The starting design is a 113-residue nanobody modelled against a helical face of bacterial tyrosine phenol-lyase. Residues are numbered sequentially along each chain, without an antibody numbering scheme.

Target: MAVGLEEMTETEVAGSSPQFIEYFAERLQEYGVPVVTPPGGLACHVDAKAFLPHIPPLQYPAEALNAAMYLVSGARGVERGTMSEDRDQNGDEIVARMELVRIAIPRRAFTLGQIEYVAQRVSWLHQHRELIGGLRFVEEPPVMRFFFGRLEPLGGDWGKKIVDAFHTDFGTEL

Starting design: QVQLQESGGGLVQPGGSLRLSCAASGTDVFTHSMGWYRQAPGKERELVASILKSGLPVYAESVEGRFTISRDNVKNTLYLQMNSLKPEDTAMYYCRDDKTGSWGQGTQVTVSS

The predicted pose of the binder on its target:
Amino acid sequence: MAVGLEEMTETEVAGSSPQFIEYFAERLQEYGVPVVTPPGGLACHVDAKAFLPHIPPLQYPAEALNAAMYLVSGARGVERGTMSEDRDQNGDEIVARMELVRIAIPRRAFTLGQIEYVAQRVSWLHQHRELIGGLRFVEEPPVMRFFFGRLEPLGGDWGKKIVDAFHTDFGTEL
Amino acid sequence: QVQLQESGGGLVQPGGSLRLSCAASGTDVFTHSMGWYRQAPGKERELVASILKSGLPVYAESVEGRFTISRDNVKNTLYLQMNSLKPEDTAMYYCRDDKTGSWGQGTQVTVSS
């Protein structure tokens, strides 16, 4: 609970670094990672629909991408996709128009080198995107499921496979 | 085959200036981002300045206001103008081609009284 609230406080609005955000977005584009262009000024939005075309919206590709990015880079964004929609009054899913991972760069939270570190690891993840699977709720409250819900991997522990592949392939600094 | 050759390093007094050059071949310094990194003895290599494909320069906080990154399309060369140098700037400086991940051999900058 507290971690989710802290991540959603948007303190980066007061201290955001537009140059670092533009740097991050452009570096991801150079690596071939799909991002929304131009950057939103306060954040970089990674396009999870383009990143993970094999994951349907009801398996929450933006949250799956967010989780995978955290595993390889330590950076956690905010999901802006189908998981963030509560169910309608009939209990049916509301498919979001976009599946985005919003990454904000709070001022003084990261050095320029750390931003490049994250970009390189997201690039590695994109090259291994077939390892990322979908998610399902195991605890789904009737409202604010994006905040209070709990999800697990579909089709086995693909998170472990990603971590194992990452440790085998990627261990070299810049 | 990408080749990067740094030059312009040397010994300089605190408060002095140096201009580093990175002559590139096998790559075009204008078609993607380029970066300057530095590595002091016993420390990790750190990014100090980058110039994006768009031409936007981005700097580490430790050098902002003192260092200026630029490039010359005609000479296919990346530059780092370093002003108001401090002993903490002492390091081996490397040019990096961000498209291929290629590095130059480095040029030593020593700031000492």
């Amino acid at each position: 609970m507290a971690v989710g609230l802290e991540e959603m406080t948007e303190t980066e609005v007061a201290g955001s670094s537009p140059q670092f955000i533009e740097y991050f977005a452009e570096r991801l584009q150079e690596y071939g990672v799909p991002v929304v262009t131009p950057p939103g000024g306060l954040a970089c939005h990674v396009d999870a629909k383009a990143f993970l075309p094999h994951i349907p919206p009801l398996q929450y590709p933006a949250e799956a991408l967010n989780a995978a990015m955290y595993l390889v880079s330590g950076a956690r964004g905010v999901e802006r996709g189908t998981m963030s929609e509560d169910r309608d009054q009939n209990g049916d899913e509301i498919v979001a128009r976009m599946e985005l991972v919003r990454i904000a760069i709070p001022r003084r939270a990261f050095t320029l080198g750390q931003i490049e570190y994250v970009a390189q690891r997201v690039s590695w993840l994109h090259q291994h995107r077939e390892l990322i699977g979908g998610l399902r709720f195991v605890e789904e409250p009737p409202v604010m499921r994006f905040f209070f819900g709990r999800l697990e991997p579909l089709g086995g522990d693909w998170g472990k496979k990603i971590v194992d592949a990452f440790h085998t392939d990627f261990g070299t600094e810049l | 085959q990408v080749q990067l050759q740094e030059s312009g390093g040397g010994l300089v007094q605190p408060g002095g200036s140096l201009r580093l050059s990175c002559a590139a071949s096998g790559t075009d310094v204008f078609t993607h981002s380029m970066g300057w990194y530095r590595q002091a003895p016993g420390k990790e290599r750190e990014l100090v300045a980058s110039i994006l494909k768009s031409g936007l320069p981005v700097y580490a906080e430790s050098v902002e206001g003192r260092f200026t990154i630029s490039r010359d399309n005609v000479k296919n060369t990346l530059y780092l103008q370093m002003n108001s140098l401090k002993p903490e700037d002492t390091a081996m400086y490397y040019c990096r081609d961000d498209k291929t991940g290629s590095w130059g051999q480095g040029t030593q900058v020593t700031v000492s009284s």

The binder's CDR2 lies across target Phe20, Glu22, Tyr23, Glu26 and Leu112. Ser33 in CDR1 hydrogen-bonds to target Arg27 and Glu30, and Asp98 in CDR3 forms a salt bridge with Arg27. All structures and outcomes here are computed predictions, not measurements. Substitutions are always in the binder, and each step builds on the current lead, initially this design.

## Step 1: L56F

Leu56 in CDR2 rests against target Glu22. Is L56F predicted to be better, worse or a tie?

Result: Worse. The complex cannot be placed reliably, so the cause is unclear, though a rigid ring may fit poorly here.

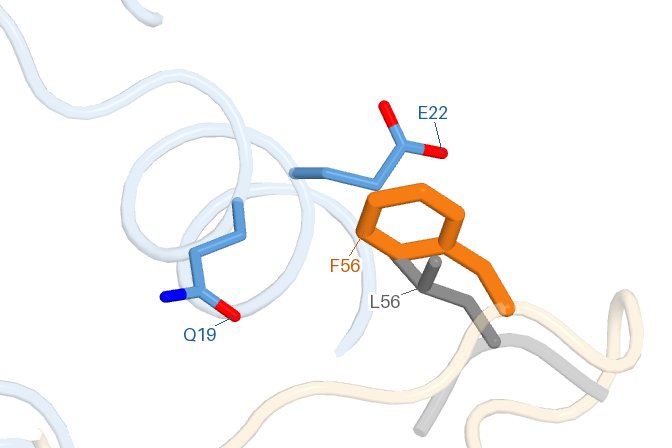
L56F near target Gln19 and Glu22, with the old side chain gray, the new one orange and target residues blue. Each close-up shows one of several predicted models, with close polar atoms joined by dashes; some don't hold up in repeat predictions, and the text doesn't count them.

## Step 2: R96Q

Arg96 in CDR3 sits near target Arg27, another positive charge. Where does R96Q land relative to the current lead?

Result: Below it in predicted binding, with no dependable pose. Removing a repulsion should help, so the contacts do not explain this.

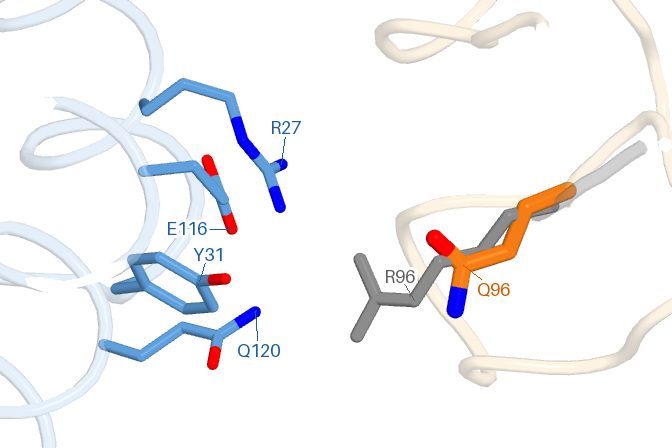
R96Q with target Arg27, Tyr31, Glu116 and Gln120.

## Step 3: V58L

Val58 in CDR2 meets target Phe20, Tyr23 and Leu112. Is V58L worth making for tighter binding?

Result: Yes, the prediction improves, and it becomes the current lead. Leu58 keeps those partners and adds Gln19, which binder Leu56 now touches too. The longer side chain probably fills this hydrophobic patch better, outweighing hydrogen bonds lost from binder Ser33 and Ser54.

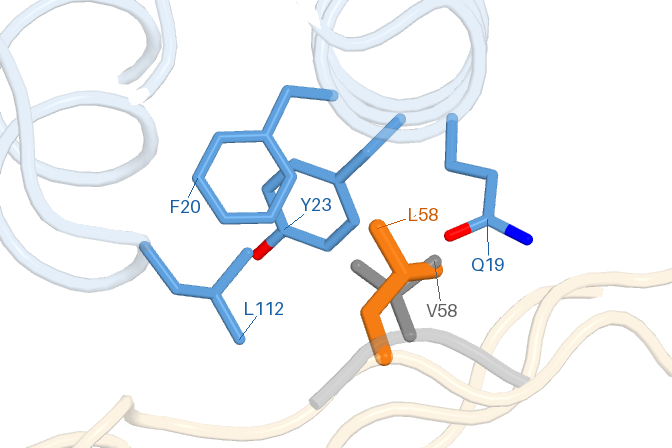
V58L with target Gln19, Phe20, Tyr23 and Leu112.

## Step 4: L52I + P57A

In CDR2, Leu52 contacts target Glu22, Tyr23 and Glu26, while Pro57 has no lasting partner. Which way would L52I + P57A move binding?

Result: Upward, by prediction, and both carry forward. Their own contacts are unchanged, but binder Ser33 regains its hydrogen bond to target Arg27, and Ser54 forms one to Glu22. The loop may settle differently, though neither substitution can be credited alone.

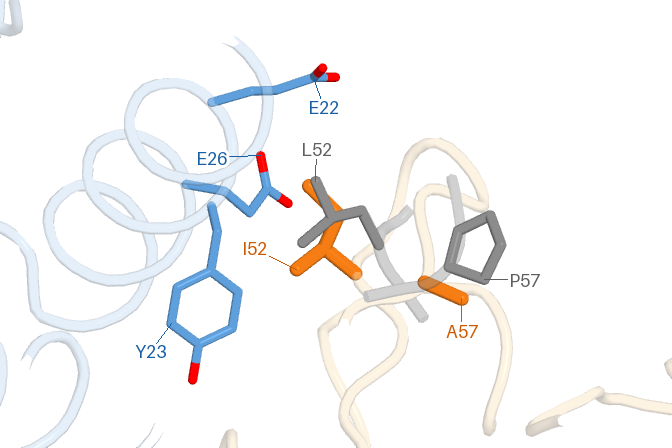
L52I + P57A with target Glu22, Tyr23 and Glu26.

## Step 5: S33I

Ser33 hydrogen-bonds to target Arg27 and Glu30. True or false: S33I is predicted to bind less tightly.

Result: True, by a wide margin, and no trustworthy pose emerges. Isoleucine likely brings too much bulk, and no hydroxyl, to a polar spot.

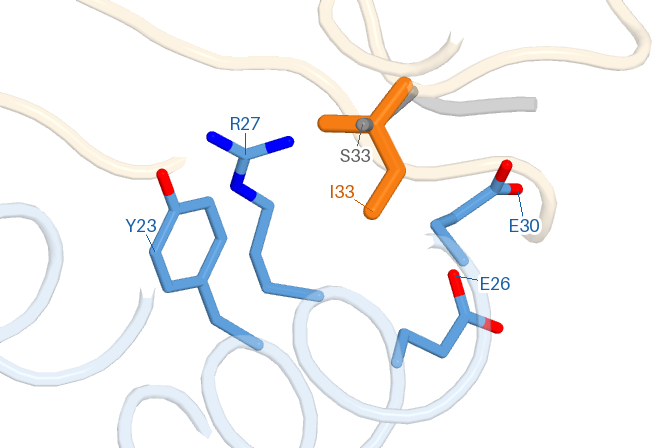
S33I with target Tyr23, Glu26, Arg27 and Glu30.

## Step 6: L56I + R96M

Leu56 touches target Gln19 and Glu22, and Arg96 remains near Arg27. Is L56I + R96M predicted to be better, worse or a tie?

Result: Worse. Ile56 keeps both partners, Met96 has no steady one, and binder Ser50 gains contacts. None of this explains the drop, though replacing Arg96 also hurt in step 2.

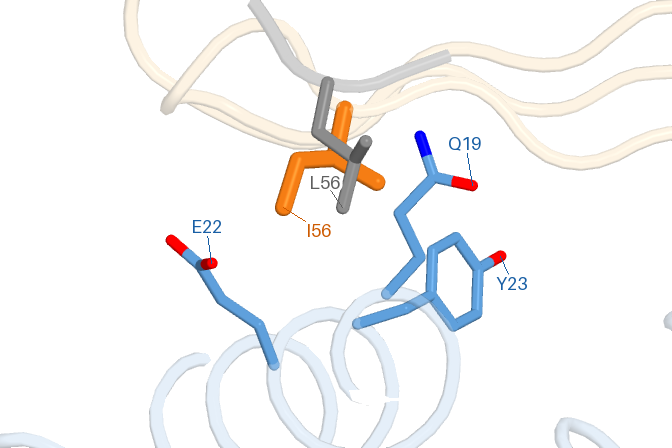
L56I with target Gln19, Glu22 and Tyr23.

## Step 7: L58R

Leu58 nestles among target Gln19, Phe20, Tyr23 and Leu112. Where does L58R land against the current lead?

Result: Far below it in the prediction, without a reliable binding arrangement. A charge is probably costly to bury in this largely nonpolar patch.

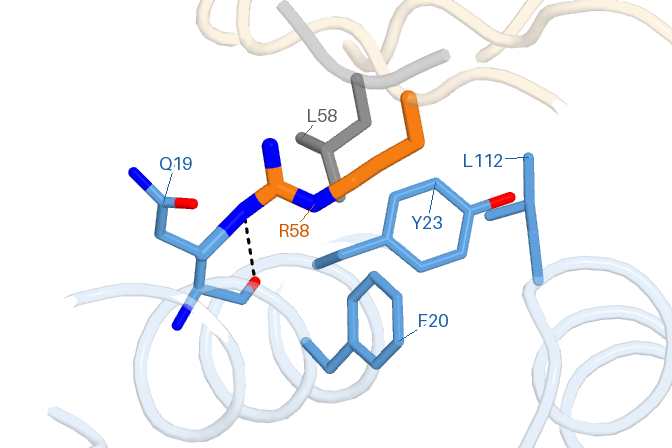
L58R with target Gln19, Phe20, Tyr23 and Leu112.

## Step 8: S33I + I52A

Ser33 bonds to target Arg27 and Glu30, and Ile52 lies against Glu22, Tyr23 and Glu26. Is S33I + I52A worth making?

Result: No, predicted binding is much weaker and the placement uncertain. S33I did similar damage alone, so shrinking its neighbour offers no rescue, and alanine's own effect stays unknown.

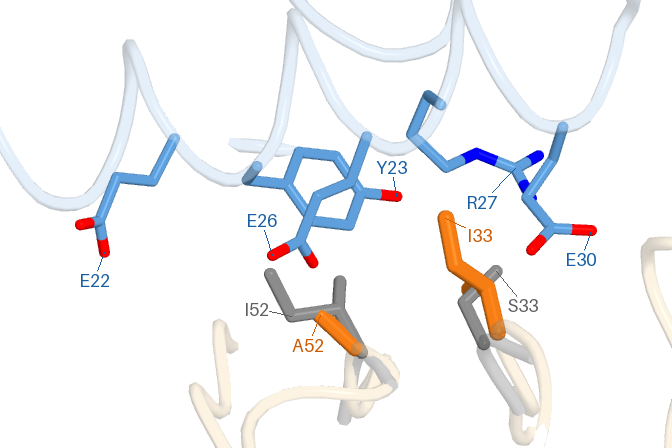
S33I + I52A with target Glu22, Tyr23, Glu26, Arg27 and Glu30.

## Step 9: L58I

Leu58 still fills the patch around target Phe20, Tyr23 and Leu112. Which way would L58I move binding?

Result: Downward, by prediction. Ile58 has the same partners, so the difference is probably shape. Isoleucine, like the original valine, branches next to the backbone, whereas leucine carries its bulk farther out.

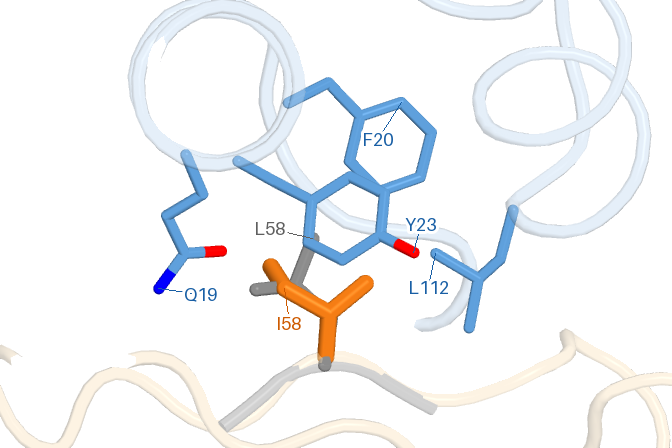
L58I with target Gln19, Phe20, Tyr23 and Leu112.

## Step 10: D98L

Asp98 leans on target Arg27 and forms a salt bridge with it. True or false: D98L is predicted to bind less tightly.

Result: False; predicted binding is far tighter, and this becomes the current lead. Leu98 packs against target Glu116, with backbone hydrogen bonds to Arg27 and Tyr31. Binder Ser50 gains contacts with target Tyr23 and Leu112, Ser33 trades its Arg27 hydrogen bond for packing, and Arg96 no longer sits close to Arg27. With acidic Glu30 and Glu116 nearby, nonpolar bulk may suit this site better than a negative charge.

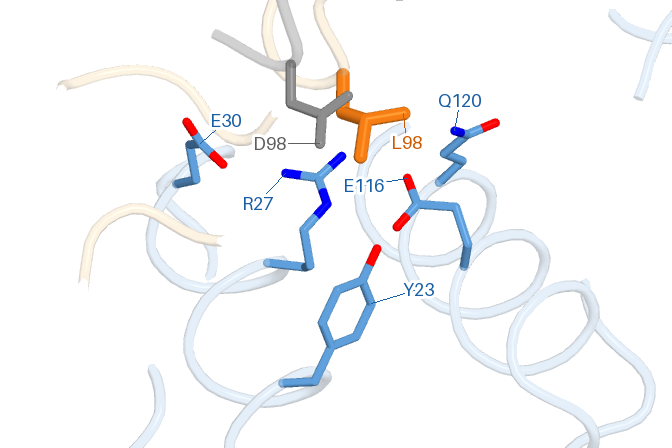
D98L with target Tyr23, Arg27, Glu30, Glu116 and Gln120.

## Step 11: S50T + L98N

Ser50 in CDR2 hydrogen-bonds to target Tyr23 and touches Leu112, while Leu98 engages Arg27, Tyr31 and Glu116. Is S50T + L98N predicted to be better, worse or a tie?

Result: Worse. Thr50 loses the hydrogen bond, and Asn98 only rests against Arg27. Packing by binder Ser33, Leu47 and Ile52 also thins. Either substitution could be responsible.

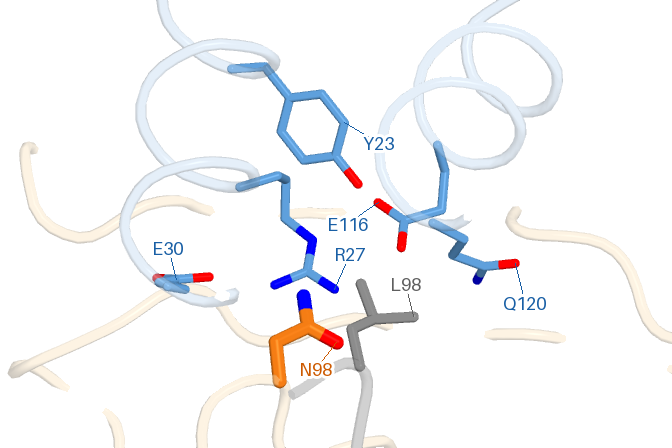
L98N with target Tyr23, Arg27, Glu30, Glu116 and Gln120.

## Step 12: S54T

Ser54 in CDR2 now only grazes target Glu22. Where does S54T land against the current lead?

Result: On par in the prediction, so the lead stands. Thr54 brushes Glu22 and Glu26, probably too lightly for an extra methyl to matter.

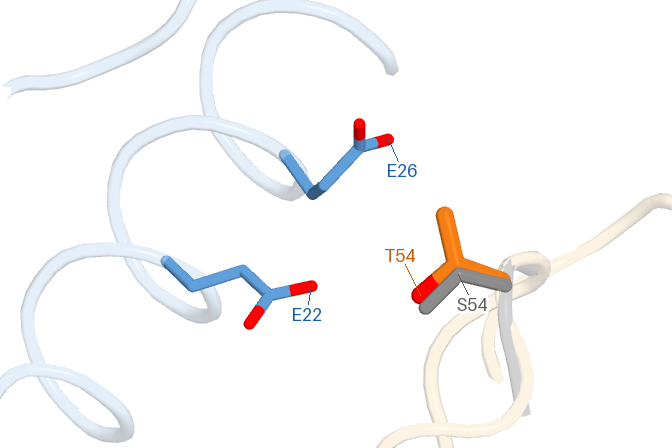
S54T with target Glu22 and Glu26.

## Step 13: T31S + G101L

Thr31 in CDR1 skims target Glu30, and Gly101 in CDR3 has no regular partner. Is T31S + G101L worth making?

Result: Probably not; predicted binding is about the same. Ser31 stays marginal, Leu101 reaches target Gln120, and binder Lys53 meets Glu30. These additions may be too peripheral to count.

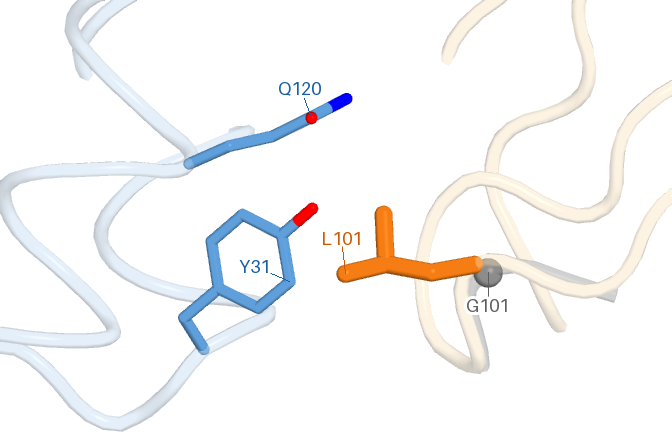
G101L with target Tyr31 and Gln120.

## Step 14: T31A + G101L

Thr31 again offers only slight contact with target Glu30, and Gly101 nothing steady. Which way would T31A + G101L move binding?

Result: Probably nowhere; the prediction stays flat and the lead is unchanged. The contacts of step 13 reappear, suggesting that a hydroxyl at binder position 31 matters little.

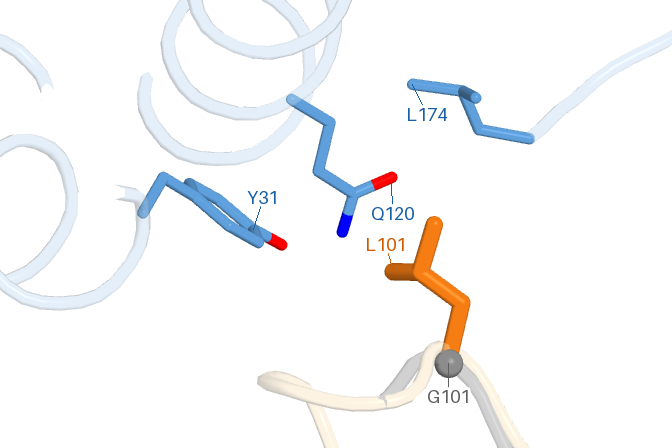
G101L with target Tyr31, Gln120 and Leu174.

## Step 15: I52Y + K99W

Ile52 now packs against target Tyr23, Glu26 and Arg27, and Lys99 in CDR3 against Glu30. True or false: I52Y + K99W is predicted to bind less tightly.

Result: True, and markedly so, with no convincing pose. Either ring might crowd the helix, and losing a positive charge beside Glu30 could also hurt.

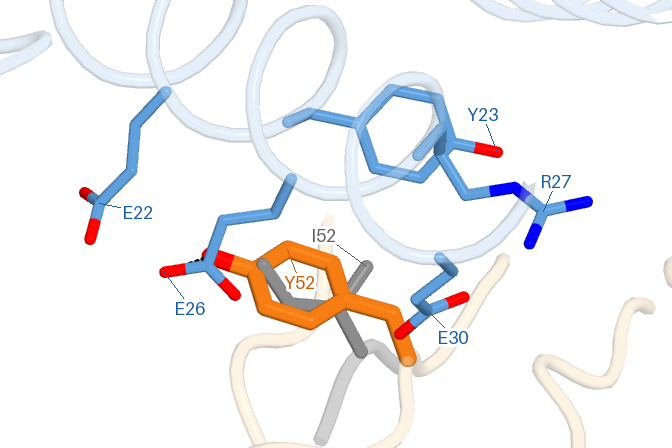
I52Y with target Glu22, Tyr23, Glu26, Arg27 and Glu30.

## Step 16: S33N + Y59W

Ser33 touches target Arg27 and hydrogen-bonds to Glu30, while Tyr59 in CDR2 grazes Leu112. Is S33N + Y59W predicted to be better, worse or a tie?

Result: Much worse. Asn33 bonds to Glu26 and Glu30 but leaves Arg27, and Trp59 stays marginal. Binder Ser50 loses target Leu112, and Ile52 loses Arg27. Extra bulk at position 33 may shift the interface, but Y59W could share the blame.

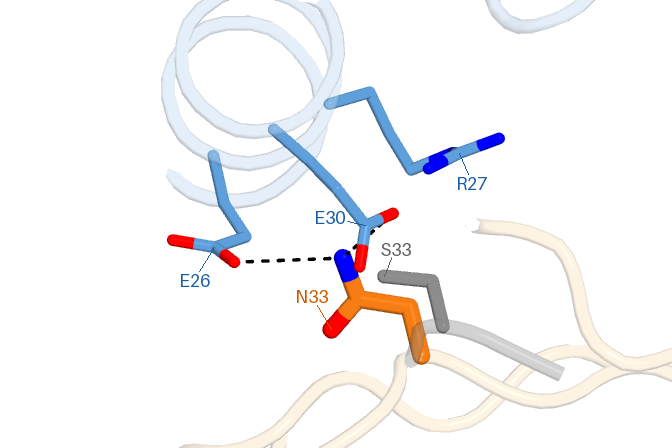
S33N with target Glu26, Arg27 and Glu30.

## Step 17: S50W

Ser50 sits against target Tyr23 and Leu112, hydrogen-bonded to the tyrosine. Where does S50W land against the current lead?

Result: Far below it in predicted binding, and the complex cannot be modelled with confidence. Tryptophan probably overfills a space suited to a small hydroxyl.

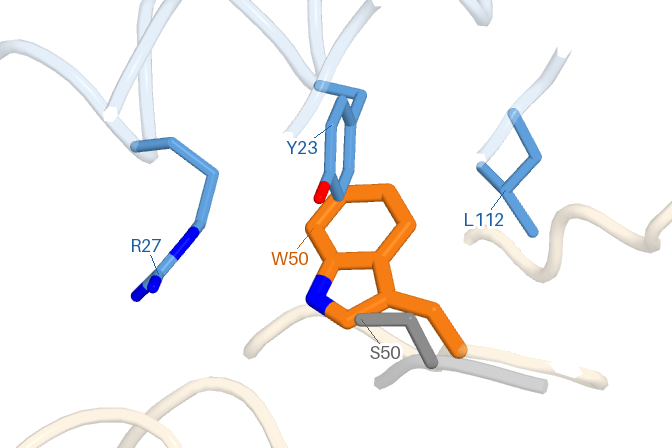
S50W with target Tyr23, Arg27 and Leu112.

## What this target wants

The best design comes from step 10 and carries L52I + P57A + V58L + D98L. It has a confidently modelled interface and is predicted to bind far better than the start.

Final design: QVQLQESGGGLVQPGGSLRLSCAASGTDVFTHSMGWYRQAPGKERELVASIIKSGLALYAESVEGRFTISRDNVKNTLYLQMNSLKPEDTAMYYCRDLKTGSWGQGTQVTVSS

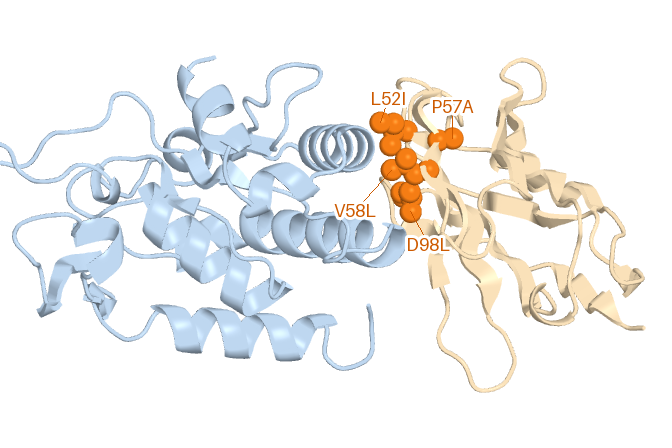
The final complex, with the target pale blue, the binder pale orange and side chains that differ from the start as orange spheres.

The predictions favor medium-sized aliphatic side chains against these helices. Binder position 58 prefers leucine over target Phe20, Tyr23 and Leu112, and position 98 prefers leucine beside Glu116, even at the cost of a salt bridge. Ile52, introduced together with Ala57, and Leu56 flank target Tyr23. Framework Leu47 covers target Leu112, Gly113 and Glu116, and Lys99 rests on Glu30.

They also favor small serines at binder positions 33 and 50, hydrogen-bonded to target Glu30 and Tyr23 respectively, and keeping Arg96, for reasons the contacts leave open. Positions 31, 54 and 101 appear tolerant of the substitutions tried but offer no gain. The predictions argue against extra bulk at 33 or 50, charge or branching near the backbone at 58, and an aromatic ring at 56. Rings at 52 and 99 are also suspect, though they were only tried together.